# Reading a minibinder's interface with a plant cytochrome b5 domain

The target is a cytochrome b5 heme-binding domain-containing protein from land plants: MASIGDISAAQLSRYNGTNDALPILVAIRGKIYDVTSGKSFYGPGGSYAMFSGKDASRALAKMSTKQEDVVADLDGLTDKEIGVLDDWDRKFAAKYPVVGRVTDS

The starting design is an 85-residue minibinder: QKELKKKFENMSLEERYEMLKKLSEKLGEDSIRPELKGDKIYVKYSSGIEATFNKKEKSELFSVLHMIYFINRSDEEEFKEFFLQ

Modelled complex:
Amino acid sequence: MASIGDISAAQLSRYNGTNDALPILVAIRGKIYDVTSGKSFYGPGGSYAMFSGKDASRALAKMSTKQEDVVADLDGLTDKEIGVLDDWDRKFAAKYPVVGRVTDS
Amino acid sequence: QKELKKKFENMSLEERYEMLKKLSEKLGEDSIRPELKGDKIYVKYSSGIEATFNKKEKSELFSVLHMIYFINRSDEEEFKEFFLQ
Repeated sequence: MASIGDISAAQLSRYNGTNDALPILVAIRGKIYDVTSGKSFYGPGGSYAMFSGKDASRALAKMSTKQEDVVADLDGLTDKEIGVLDDWDRKFAAKYPVVGRVTDS
Repeated sequence: QKELKKKFENMSLEERYEMLKKLSEKLGEDSIRPELKGDKIYVKYSSGIEATFNKKEKSELFSVLHMIYFINRSDEEEFKEFFLQ
């Protein structure tokens, strides 16, 4: 998977699994992971489809699937919640390639 | 994974609670502590976050169950075995 470089959150949003010609991307702490190999989870109808095309950092830290939590903002999170996010980032890094970064939050 | 989600969604609220209780026993109460009160499942996470899930929030609860299992060192085949027991 070639790098996509730095893209805005608005540009990221089209990589949400609804267009089979595009990869499925999820951002965590600004890093963009290509999760296309996990399309059973991230594609339409999958358990993690709400994260696709978005920065999932806050949602993963909070173990939440609520739309209002699928954002980059980590303000107010506890050290334990940040630790949970770090665990998720490690799991993504072990399974999926980093292909770029989000230029804005 | 669609097949597991469908089976979970066809469960009663009590059956879903029992599955969360089984997960809590496997991982330890410090990971999650589920409680069934009336028509809702209450879940307390190790982070201190509390969430509630009613009967209609079946898809949401399945996603959370899957997230909790995977963050605690389980793989997809182990999740299937856990789920289908």

The site on the target combines hydrophobic side chains (Phe41, Tyr48, Phe51, Met63, Trp88), a loop from Pro44 to Tyr48, and charged residues including Lys62, Glu81, Asp87, Lys91 and Lys95. All structures and outcomes here are computed predictions, and none comes from an experiment. Each trial makes substitutions in the best binder so far, the template, and is compared with it.

## The binder's N-terminus and helix 3

The binder's Gln1 brushes target Ser40, Gly46 and Ser47, while its Ile68, in helix 3, grazes target Met63. Is Q1N/I68L worse at binding than the template? Yes, it is predicted to be far worse. No reliable placement emerges, and the two substitutions' effects cannot be separated.

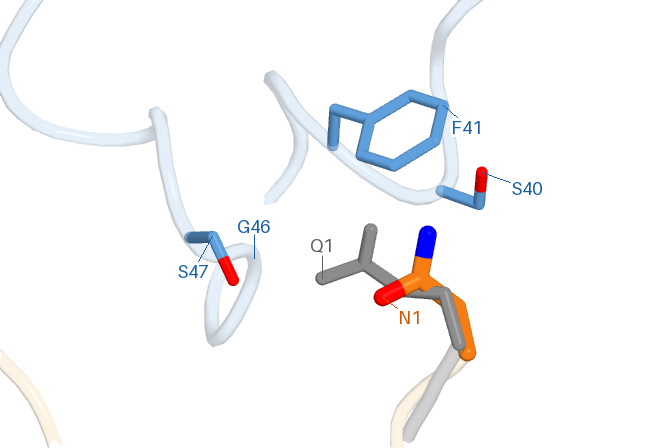
Q1N, with the old side chain in gray, the new in orange, and target Ser40, Phe41, Gly46 and Ser47 in blue. The close-ups each come from a single predicted structure, whose polar contacts are dashed; only those that persist from model to model count as bonds in the text.

Further along helix 3, Ile71 rests against target Asp87 and Trp88. Is binding lost with I71W? Yes, predicted binding declines. The variant's position is uncertain, but a bulky indole may not fit where isoleucine does.

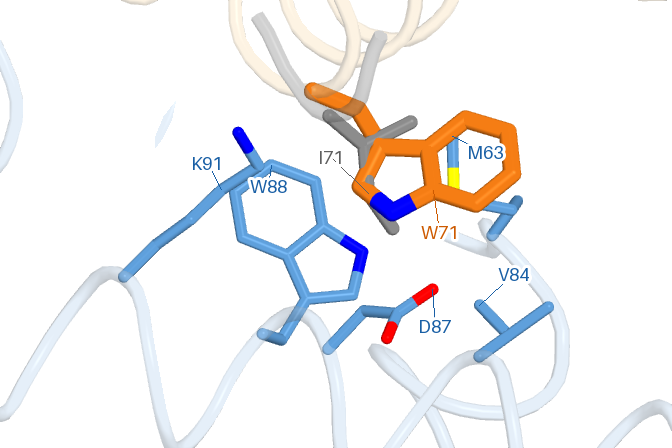
I71W beside target Met63, Asp87 and Trp88.

Return to Gln1 and its light contact with target Ser40, Gly46 and Ser47. Is Q1F beneficial, detrimental or neutral? Strongly detrimental, by the prediction. No dependable complex is available to explain why, though an aromatic ring may be a poor replacement for a polar amide here.

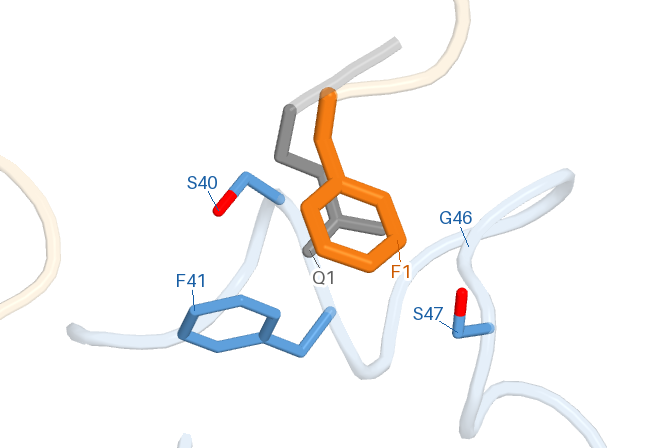
Q1F near target Ser40, Phe41, Gly46 and Ser47.

Glu60, in binder helix 3, only just reaches target Thr65. Would E60F bind any differently? Yes, it is expected to bind much more weakly. Its placement is unresolved, and so faint an original contact hardly explains the loss. Perhaps this position prefers a side chain that is comfortable in water.

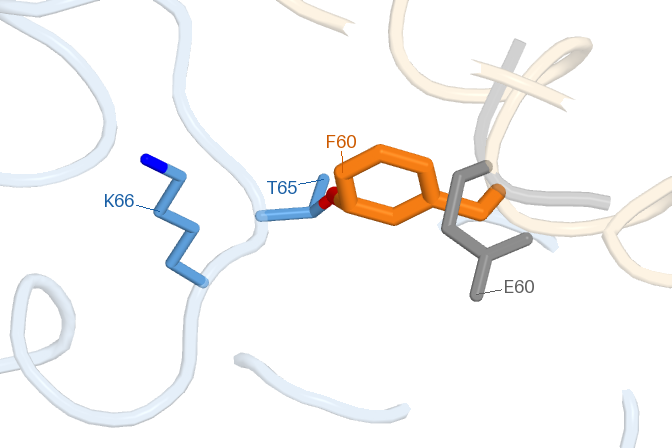
E60F beside target Thr65 and Lys66.

The binder's own Ser47, in a loop, skims target Lys80, as its Gln1 skims target Ser40, Gly46 and Ser47. How would you rate Q1M/S47N? Very harmful, the prediction suggests. With no trustworthy arrangement to inspect, neither substitution can be singled out.

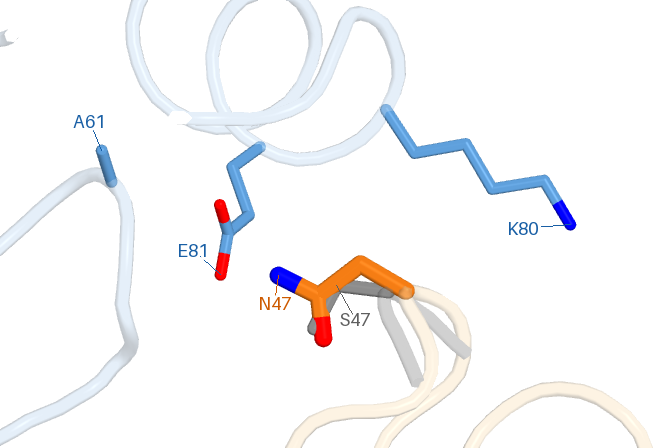
Binder S47N, laid onto the template's pose, near target Ala61, Lys80 and Glu81.

In binder helix 3, Phe62 lightly meets target Ser47, and Met67 nestles among target Tyr48, Phe51, Met63 and Trp88. How does binding shift, if at all, with F62A/M67S? Computed binding shifts sharply downward, and no clear docking emerges. Serine would plausibly leave that hydrophobic pocket unfilled, although losing the phenylalanine may also matter.

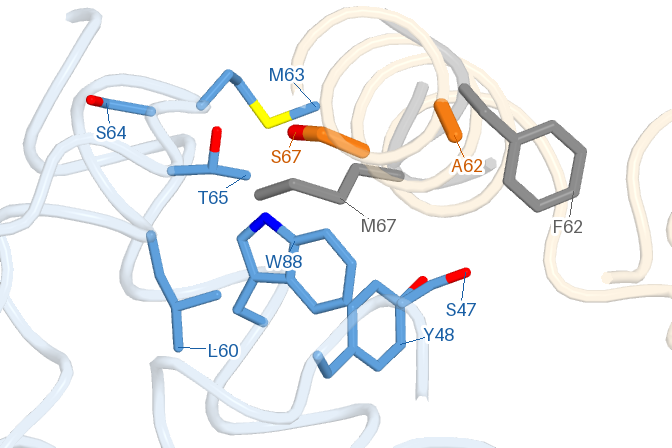
F62A/M67S, laid onto the template's pose, with target Ser47, Tyr48, Met63 and Trp88.

## Around the target's aromatic side chains

Ile49, in binder strand 3, lies against target Lys62 and Glu81. His66, in helix 3, contacts target Phe41 and Tyr48 and hydrogen-bonds to the latter. Is I49V/H66L worse at binding? No, it is predicted to be far better, and it becomes the template.

Val49 keeps only the Glu81 contact. Leu66 sits against both rings, with a backbone hydrogen bond to Tyr48. Elsewhere, the backbone of binder Arg73 gains a hydrogen bond to target Lys91, and binder Glu76 gains a salt bridge with target Lys95. Leucine may suit the aromatic surface better than polar histidine, but the gain belongs to the pair.

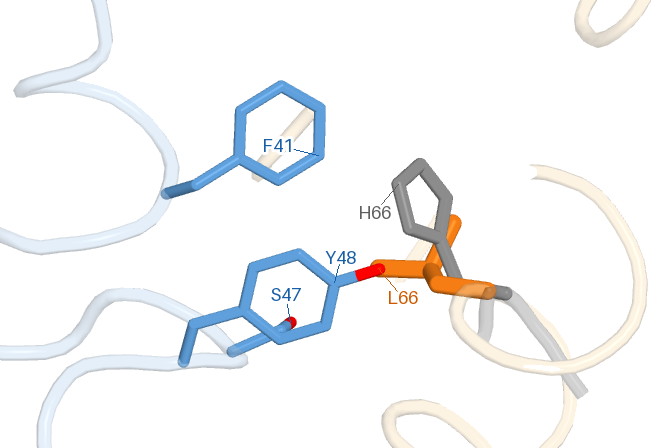
H66L against target Phe41, Ser47 and Tyr48.

Lys5, in binder helix 1, grazes target Gly45 and Ser47. Does K5N cost binding? Yes, modelled binding falls steeply. Asn5 finds no lasting contact, binder Leu66 leaves target Phe41, and the salt bridge to target Lys95 disappears. The long lysine may help set the angle at which the binder sits.

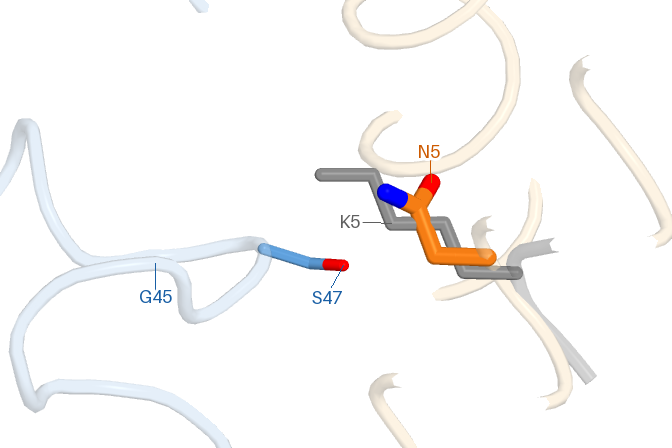
K5N near target Gly45 and Ser47.

In this template, binder Ile71 touches target Met63, Asp87 and Trp88. Would you call I71M beneficial, detrimental or neutral? It is computed to be highly detrimental. Met71 keeps Met63 and Trp88 and makes a backbone hydrogen bond to target Lys91. However, binder Arg73 and Ser74 lose their bonds to that lysine, and binder Ser63 no longer nestles against target Ser47. As with tryptophan, a longer side chain may disturb a fit that compact, branched isoleucine supports.

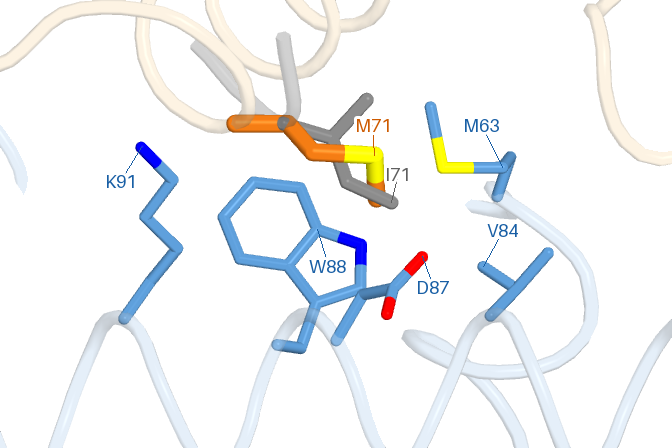
I71M among target Met63, Asp87, Trp88 and Lys91.

Ser74, in a binder loop, hydrogen-bonds to target Lys91, while binder Phe62 brushes target Ser47. Would F62V/S74N change binding? Yes, it is predicted to become much weaker, with no well-defined complex. Asparagine may spoil the hydrogen bond's geometry, but Phe62 again changes alongside another residue, so the cause stays open.

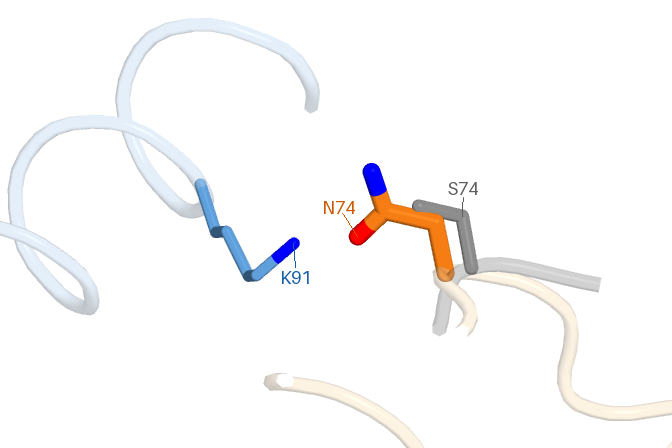
S74N beside target Lys91.

Binder Leu66 covers target Phe41 and Tyr48. How does L66A rate? Most likely very harmful to predicted binding. Ala66 retains the backbone hydrogen bond to Tyr48 but loses the packing against both rings, and binder Arg73 and Glu76 lose their links to target Lys91 and Lys95. This suggests that the position needs nonpolar bulk as well as the backbone bond.

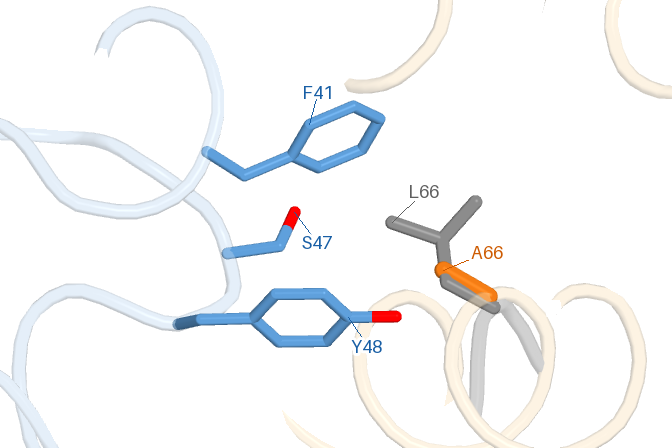
L66A facing target Phe41, Ser47 and Tyr48.

Asp30, in a binder loop, has no persistent target contact, whereas Ile71 meets target Met63, Asp87 and Trp88. Which way, if any, does D30E/I71R move binding? Far downward, in the prediction. Glu30 stays unengaged. Arg71 lies along target Val84 and Trp88 and forms a salt bridge with Asp87, but it leaves Met63, and binder Ser74 loses its bond to target Lys91. The new charge pair may not repay the lost fit, though D30E could contribute.

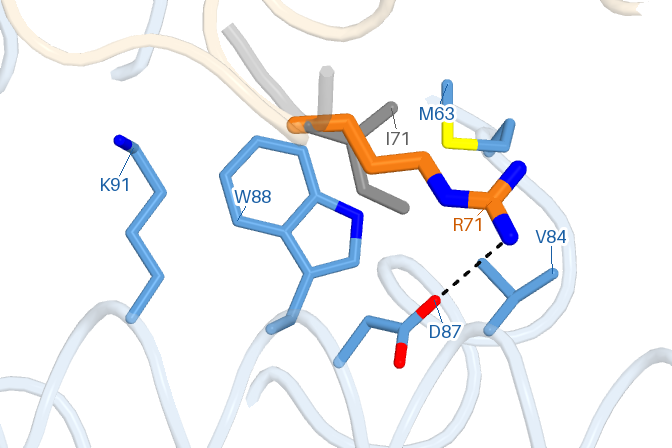
I71R among target Met63, Val84, Asp87 and Trp88.

Binder Met67 now sits among target Tyr48, Phe51, Leu60, Met63 and Trp88. Does M67R bind worse than the template? Yes, it is expected to bind far worse. No credible bound arrangement results, probably because burying a charge among these side chains is costly.

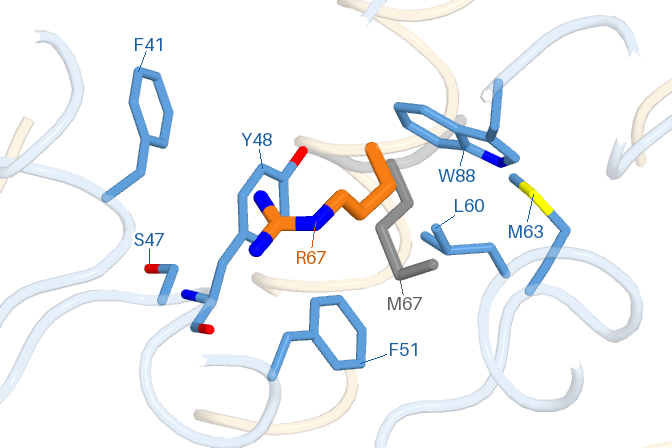
M67R, laid onto the template's pose, among target Tyr48, Phe51, Leu60, Met63 and Trp88.

## Target Met63 and the edges of the site

Tyr45, in binder strand 2, leans on target Met63. Is binding lost with Y45F? No, predicted binding improves, and this variant becomes the template. Phe45 keeps the same partner, so the contacts alone do not explain the gain. A ring without a hydroxyl may better suit the nonpolar methionine.

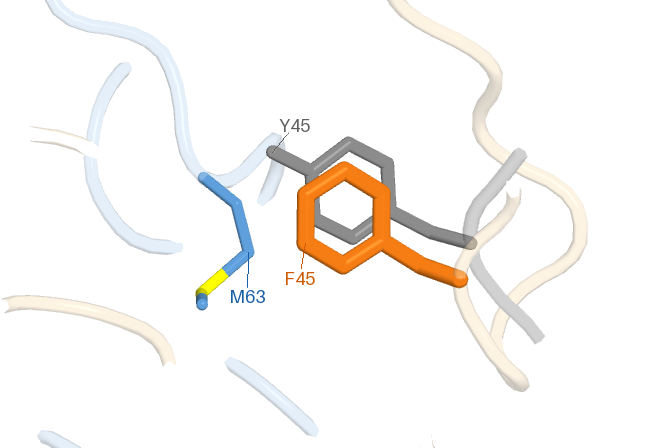
Y45F against target Met63.

Binder Gln1 now hydrogen-bonds to the backbone of target Ser40 and rests on target Phe41. Is Q1M alone helpful, harmful or neutral? It is modelled as very harmful. Met1 keeps Phe41 but loses the hydrogen bond, and the salt bridge from binder Glu76 to target Lys95 also goes. Glutamine's combination of reach and polarity may matter, since asparagine, phenylalanine and methionine each lack one or the other.

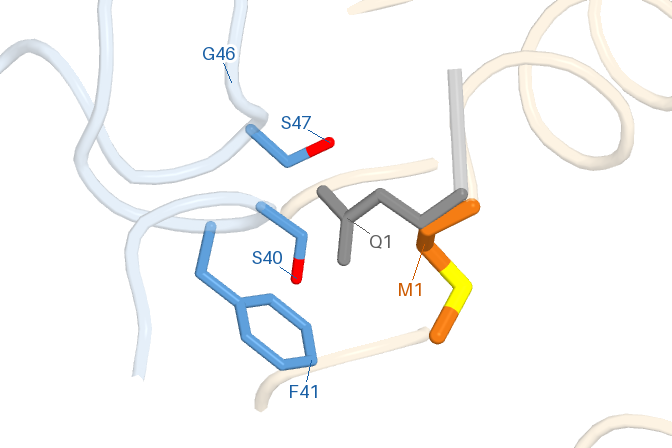
Q1M near target Ser40, Phe41, Gly46 and Ser47.

Lys2, in binder helix 1, has no regular partner on the target, and Ile68 only grazes target Met63. Would K2H/I68V bind any differently? Yes, more strongly by the prediction, and both substitutions enter the template.

His2 skims target Ser40, Pro44, Gly45 and Gly46, while Val68 settles against Met63. Binder Lys5 gains a hydrogen bond to the backbone of target Gly45, and binder Ser47 meets target Glu81, although binder Met67 loses target Leu60. The smaller valine may allow closer seating, but its effect cannot be separated from the histidine's.

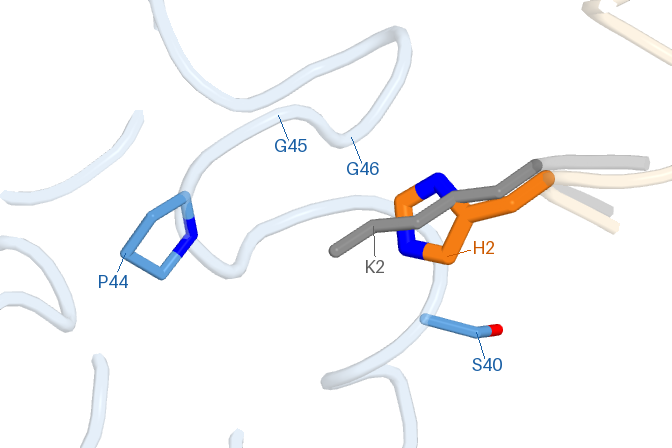
K2H beside target Ser40, Pro44, Gly45 and Gly46.

Val49, in binder strand 3, rests against target Glu81. How would you rate V49E? Most likely harmful, as computed binding drops, and the template stays. Glu49 forms a salt bridge with target Lys62 but also brings its negative charge close to Glu81. The repulsion plausibly outweighs the attraction.

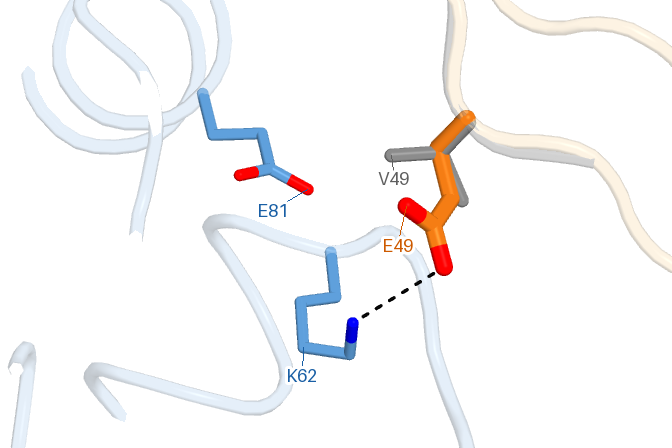
V49E near target Lys62 and Glu81.

## The whole interface

The best design carries K2H/Y45F/I49V/H66L/I68V and is predicted to bind far better than the start: QHELKKKFENMSLEERYEMLKKLSEKLGEDSIRPELKGDKIYVKFSSGVEATFNKKEKSELFSVLLMVYFINRSDEEEFKEFFLQ

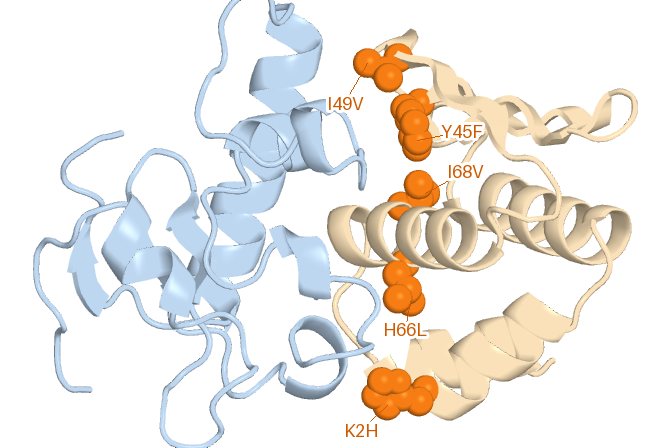
The final complex, with the target in pale blue, the binder in pale orange and side chains that differ from the start as orange spheres.

What, then, does this target want? The predictions favor a closely fitted hydrophobic face on binder helix 3. Leu66 covers target Phe41 and Tyr48, Met67 sits among target Tyr48, Phe51, Met63 and Trp88, and branched Ile71 meets target Met63, Asp87 and Trp88. Beside this face, binder Phe45 is preferred to tyrosine. The binder's Val49, Val68 and His2 are favored too, though each arrives as half of a pair.

Around the edges, the predictions favor keeping the binder's polar residues: Gln1 and Lys5 by target Ser40 and Gly45, Ser74 and the Arg73 backbone by target Lys91, and Glu76 by target Lys95.

They argue against shrinking binder position 66 to alanine, putting a charge at 67, lengthening 71, placing phenylalanine at 1 or 60, or setting an acid at 49 next to target Glu81. They also favor preserving the existing fit over adding a salt bridge that disturbs it.